Designing a minibinder against bacterial diaminopimelate epimerase

A phenylalanine on the last strand of diaminopimelate epimerase, a bacterial enzyme of lysine biosynthesis, is the landmark of this binding site. The starting design, a 66-residue minibinder, gathers side chains around it. Everything said here about binding, structures and outcomes alike, comes from computed predictions and not from measurement.

Target sequence: MIRVETLAGIMTPAIGEKEISVDMGVPVLSGPEIPVKMEGTIISKPIRLDSNDLLITCVSMGNPHCVIKVQDVDAFTVEKIGPQIESHPFFPRRTNVEFIQILNDHEIKMRVWERGVGETLSCGTGACASAVASALNHWTGRSVLVHLKGGDLKVLWDEKDRVTLTGPAQEVFSGEIEI

Starting binder: SLRYRIDIYPLLPDENGLPAAFAELEYEDKKGEQREIVVPARRLPAPDTFEVELEGEAYTLARPPN

Modelled complex:
Amino acid sequence: MIRVETLAGIMTPAIGEKEISVDMGVPVLSGPEIPVKMEGTIISKPIRLDSNDLLITCVSMGNPHCVIKVQDVDAFTVEKIGPQIESHPFFPRRTNVEFIQILNDHEIKMRVWERGVGETLSCGTGACASAVASALNHWTGRSVLVHLKGGDLKVLWDEKDRVTLTGPAQEVFSGEIEI
Amino acid sequence: SLRYRIDIYPLLPDENGLPAAFAELEYEDKKGEQREIVVPARRLPAPDTFEVELEGEAYTLARPPN
């Protein structure tokens, strides 16, 4: 279960839309703690599938993620590969699977196969894990704009190893009480 | 008084698959200083009702009547 911590303060959004930054905590990189049935840190390590091998980077943001760099994320057969990885024996509690395309040293595109769900339009912890994985592999810096099918999220993995997720927020109501 | 705005974060689902909720709070602290902060807002069973923790105390925040 992911626990979301907040930061004080809200940025005023440009076009009438505000953003909220959320402290997502420190990523867990040790294989057994994620959990993954591999020792140490899993950065671009091979995984054998039915017909081919892929390189995986594994990160927990409180839930397990398996990040895979692909050449063209829009053309990738997520529905074929996602299930094979989600239930692969390496993952005793299964895993979320992110497929990312590196656009430049500060932007990635992402699609996700969510554990127990299938492909979805967005995954906040998945965006965090993908940004961390990208930085670990030196594909990007630690400040990453993540393009999802459902919208854009900004991820910062700071020098104290905390991950901040920033994205659009919507006010639903306001009020006042006496204290 | 405690003034609040309840915001949702559509791209970050909570543990139940609903958009995560946060409260922007404006209040006078125990030292008499005005504060503005953002805290997590926990959904309660009643419609449009949330719980926040502020300085160790729990508060129920709901949509005001018309």

The binder's first strand pairs through backbone hydrogen bonds with the target stretch from Q170 to I177. That stretch includes the phenylalanine, F173, which meets binder residues Y4, I6, D48, F50 and R63. Farther along, binder L11 rests among target G150, G151, L153 and P168. Each step below changes the binder, starting from the best design so far and being judged against it.

Step 1 makes the changes I6V and D7S, which are expected to make little difference. Valine keeps the backbone bonds and still meets target F173, while serine gives up a salt bridge to target K18 but removes a negative charge near target E171. These effects may offset each other. The starting design stays.

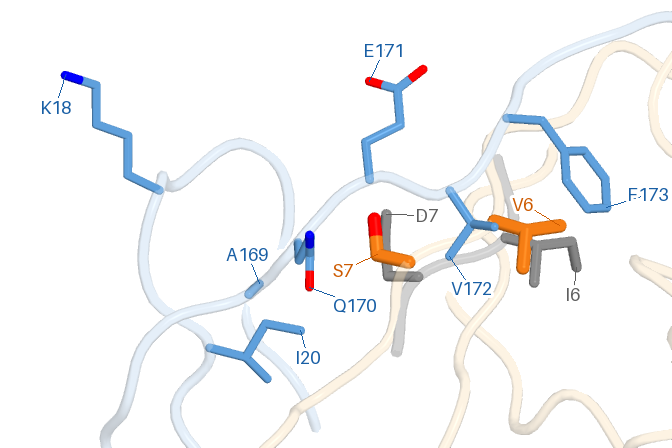
I6V and D7S beside target K18, E171, V172 and F173, with old side chains in gray, new ones in orange and target residues in blue. Throughout, dashed lines are the polar contacts of just the one model drawn; only those that persist from model to model count as bonds in the text.

Step 2 tries Y4N with P64T, a pair that is expected to hurt and is dropped. The tyrosine lies along target F173 to E176, and the proline against S174 and G175. The variant cannot be placed reliably, so the loss of the broad ring is only a plausible cause.

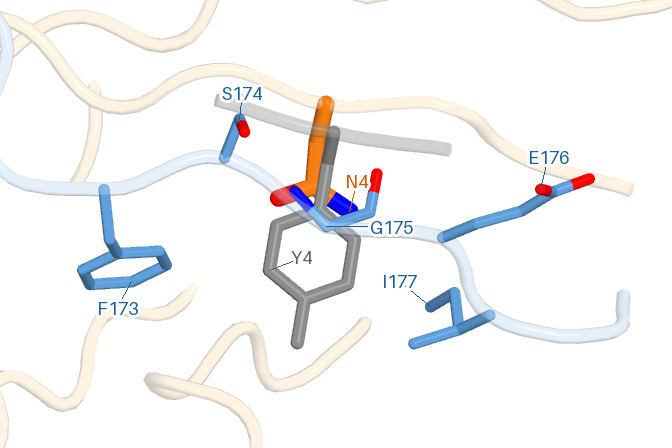
Y4N beside target residues F173 to I177.

Step 3 combines Y4F and P13R, and this is expected to help. Phenylalanine preserves the tyrosine's contacts, suggesting that the hydroxyl is dispensable. Arginine only brushes target S122, but nearby binder L11 gains a backbone hydrogen bond to target G124, and binder Y9 reaches target L165. The credit cannot be divided, and both changes are carried forward.

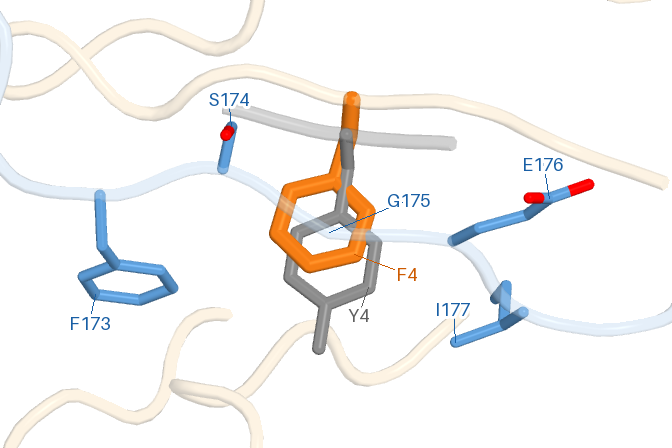
Y4F beside target residues F173 to I177.

In step 4, Y9R and Y59V are expected to hurt badly. Binder Y9 covers target I20, V22 and L165, while binder Y59 covers target I177 and I179. A charge on one greasy patch or a smaller side chain on the other could be responsible, but there is no dependable model of the complex to consult. Neither change is kept.

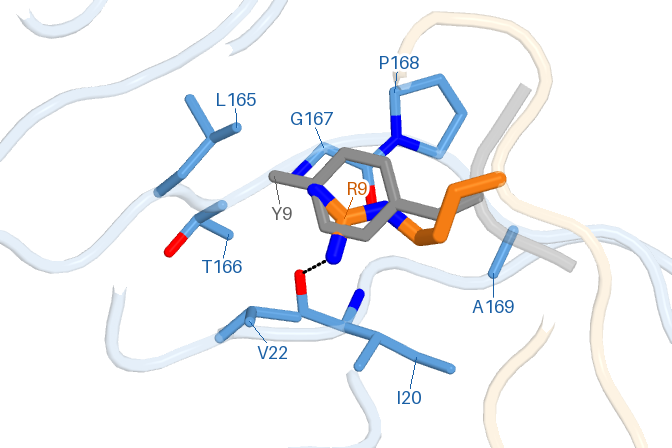
Y9R near target I20, V22 and L165.

Step 5 brings I6F, E24Q and A62V, which together are expected to hurt. The new phenylalanine meets target F173 but no longer leans on V172, the glutamine trades a salt bridge with target K18 for a hydrogen bond to the G16 backbone, and position 62 stays peripheral. The whole binder shifts, perhaps to accommodate the ring. All three are discarded.

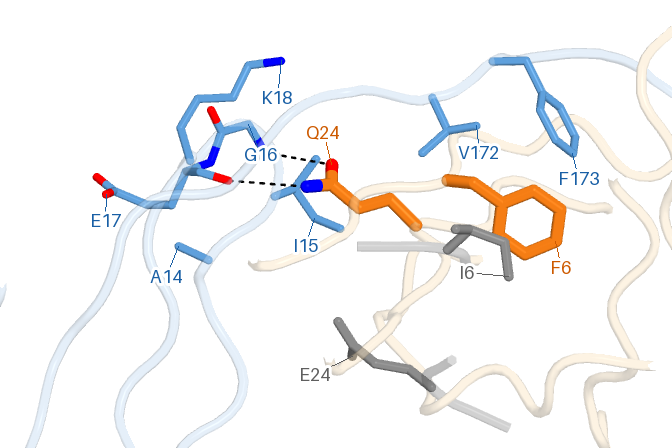
I6F and E24Q with target G16, K18, V172 and F173.

Step 6, L11I with P64S, is expected to hurt severely and is set aside. Leucine fits among target S122, G150, G151, L153 and P168, and the proline touches target S174. Isoleucine branches closer to the backbone and may suit the leucine's niche poorly, although the variant's position is too uncertain to confirm this.

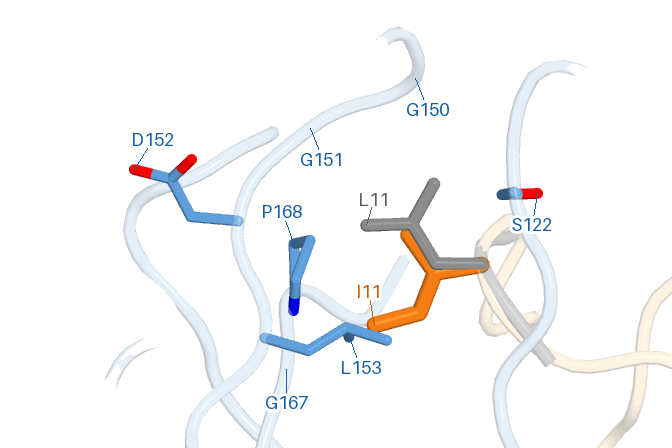
L11I, with the variant laid onto the earlier design's pose, among target S122, G150, G151, L153 and P168.

Step 7 introduces I6E, L12Y and R13W, a set expected to hurt greatly. It puts a charge beside the nonpolar target V172 and F173, a larger side chain where leucine meets target M24, G124 and L165, and a bulky ring near target S122. No trustworthy arrangement emerges, and any of these could be the cause. The step 3 design remains the best so far.

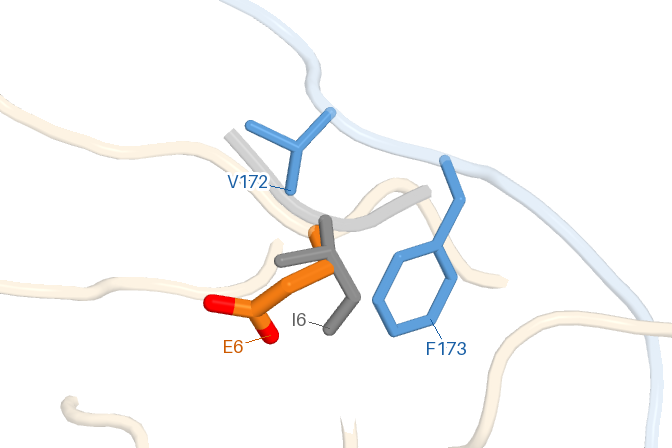
I6E next to target V172 and F173.

Step 8 makes D7F, Y9A and A20K, which are expected to help greatly. The aspartate at this stage rests only on target I20, whereas phenylalanine spreads over target M11, K18 and A169 to E171. Alanine surrenders most of the tyrosine's contacts, and lysine finds no steady partner. The adjacent binder loop exchanges contacts: P10 gains target P168, L11 bonds to target S122 in place of G124, and L12 leaves target M24 and G124 for L153. The broader cover at position 7, extra room at position 9, or both may explain the gain. All three changes are carried forward.

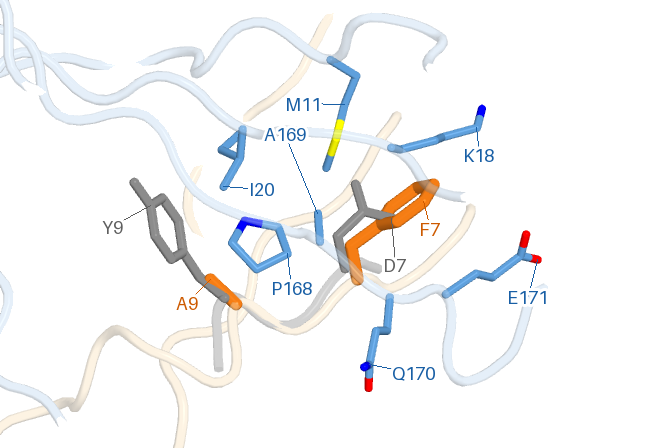
Y9A and D7F with target M11, K18, I20 and P168 to E171.

With F22L and F50V, step 9 is expected to hurt badly. Leucine holds target I20 but loses V22, and valine no longer reaches target F173. The binder loop also loses contacts with target S122, P168 and Q170. The smaller side chains probably leave nonpolar surface uncovered, and both phenylalanines stay.

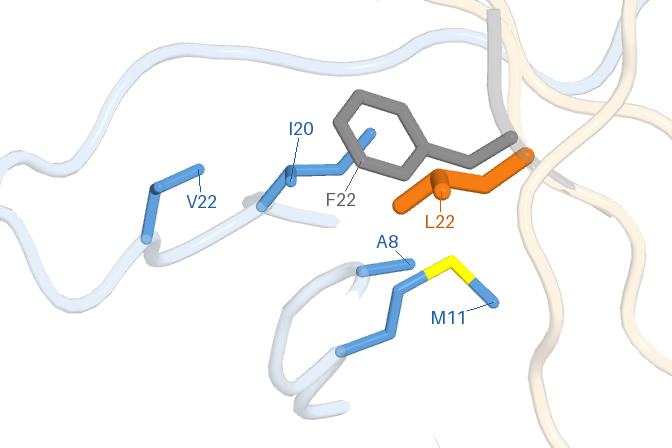
F22L near target A8, M11, I20 and V22.

Step 10 pairs P40L with R63W and is expected to hurt. Position 40 switches from target L7 to I2. Tryptophan meets target F173 as arginine does, but binder D48 loses that ring and binder P64 loses target S174, which may reflect crowding. The pair is rejected.

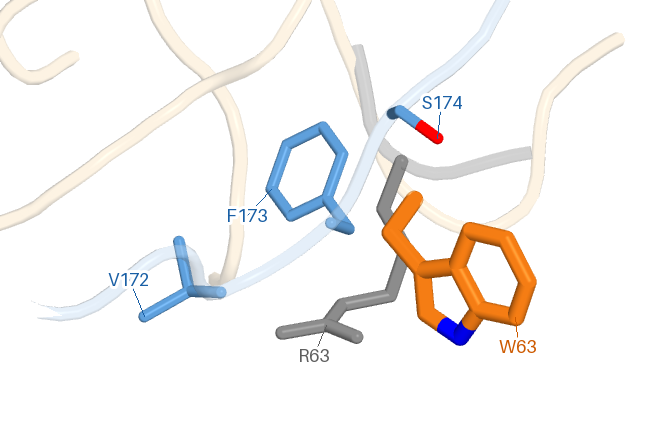
R63W beside target V172, F173 and S174.

In step 11, F7Y and P64N are expected neither to help nor to hurt. Tyrosine retains target K18, Q170 and E171, exchanging M11 and A169 for I10, while asparagine lets go of target S174. The proline thus seems dispensable, which casts suspicion on Y4N and L11I in steps 2 and 6. The step 8 design stands.

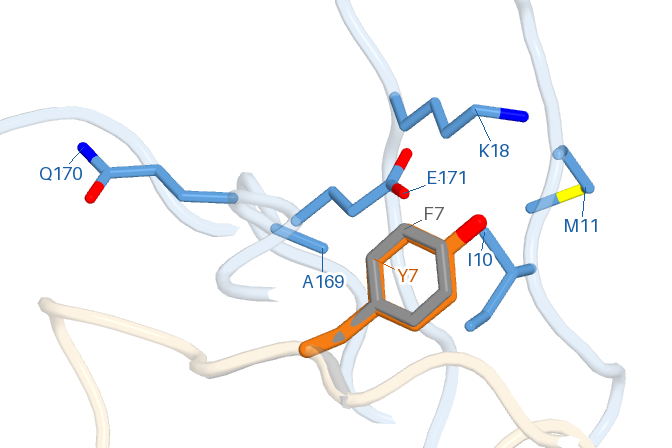
F7Y among target I10, M11, K18 and A169 to E171.

Step 12 swaps two basic residues, R13K and K20R, with no real effect expected. In the best design so far, binder R13 forms hydrogen bonds with target S122 and a salt bridge with target E114. Lysine keeps only the hydrogen bonds, so the bridge appears to add little. The new arginine merely grazes target V22, and neither change is adopted.

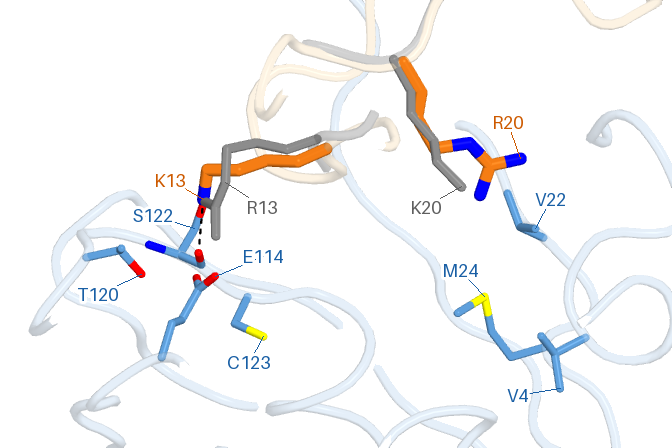
R13K and K20R with target V22, E114 and S122.

F4Q and I8Q, in step 13, are expected to hurt. Both glutamines preserve the backbone pairing, and the one at position 8 still meets target V172 while adding a hydrogen bond to Q170. Position 4, however, loses its side-chain contact along target F173 to E176. That is the likelier cause and agrees with step 2. The changes are dropped.

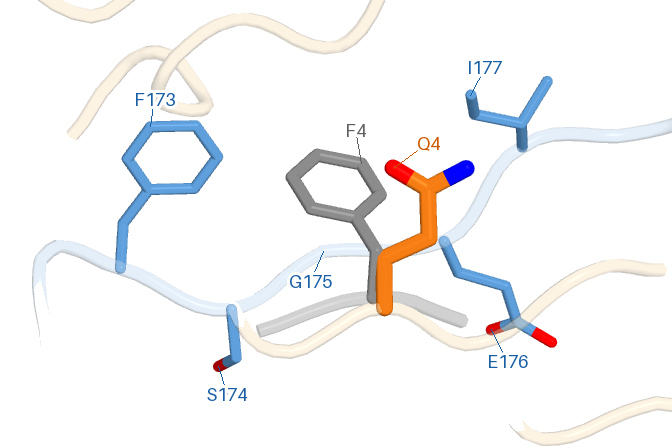
F4Q beside target residues F173 to I177.

Step 14 applies F50I, A62I and R63W, which are expected to hurt severely and are not kept. Positions 50 and 63 still touch target F173, tryptophan adds target V172, and position 62 stays marginal, so the local contacts explain little. Elsewhere, binder F7, P10 and F22 lose target K18, Q170 and V22 respectively, hinting that repacking here disturbs the wider interface.

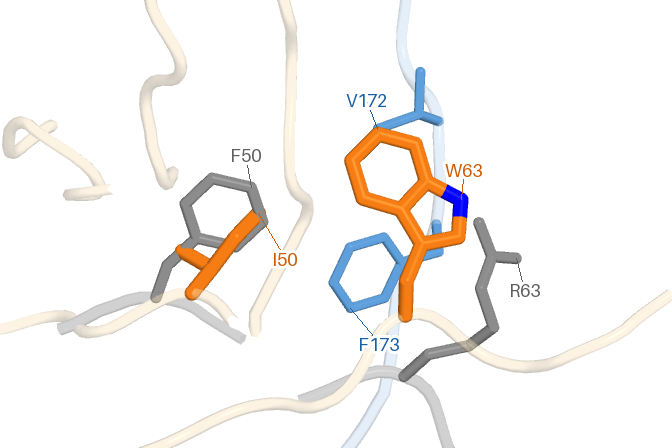
R63W and F50I around target V172 and F173.

Step 15, L18N with R63K, is expected to leave binding much the same. Position 18 has no steady target contact in either form, and lysine lies against target F173 as arginine does. A long, flexible, basic side chain seems sufficient there. The best design so far is unchanged.

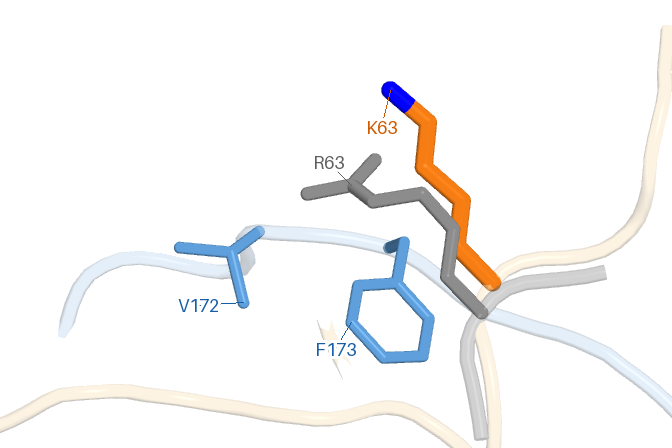
R63K next to target V172 and F173.

Step 16 tests F7L, L18Q and E57R, and the expected effect is about neutral. Of the phenylalanine's partners, leucine retains only target E171, while the other two positions make no lasting contact. The ring's wide reach therefore seems unnecessary, a caution against crediting it alone for step 8. These changes are not taken up.

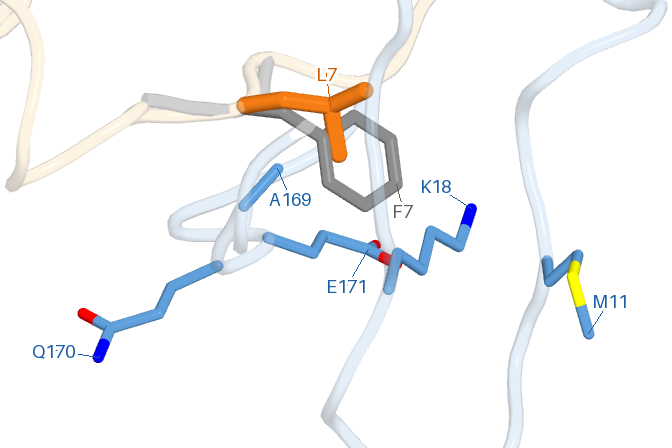
F7L among target M11, K18 and A169 to E171.

The best design overall is that of step 8, carrying Y4F, D7F, Y9A, P13R and A20K. Its interface is modelled with confidence, and it is predicted to be a far better binder than the start.

Final binder: SLRFRIFIAPLLRDENGLPKAFAELEYEDKKGEQREIVVPARRLPAPDTFEVELEGEAYTLARPPN

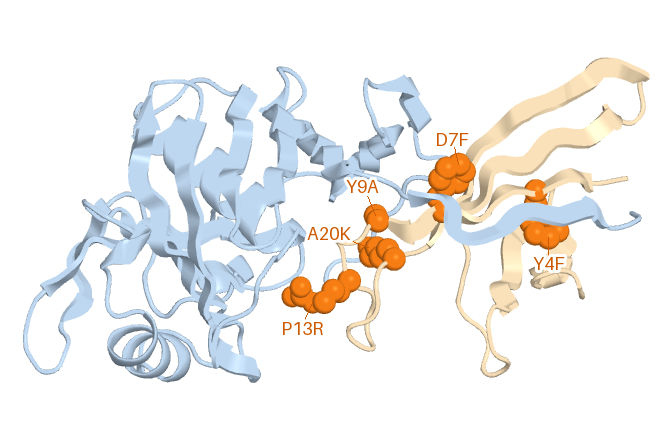
The whole final complex, with the target in pale blue, the binder in pale orange and the side chains that differ from the start as orange spheres.

For this target, the predictions favor a binder strand paired with target Q170 to I177 and flanked by well-fitted nonpolar side chains. Because the changes come in groups, the preferences at single positions are inferences. Around target F173, they point to an aromatic ring at binder position 4, isoleucine or valine at 6, phenylalanine at 50, and arginine or lysine at 63. They also support keeping binder F22 against target I20 and V22, and binder Y59 against target I177 and I179. Toward the binder loop, they favor phenylalanine, tyrosine or leucine at 7 together with alanine at 9, leucine at 11, and arginine or lysine at 13 to reach target S122.

The predictions argue against polar amides at binder position 4, a charge at 6 or 9, smaller side chains at 22, 50 or 59, isoleucine at 11, and bulky rings at 6, 12, 13 or 63.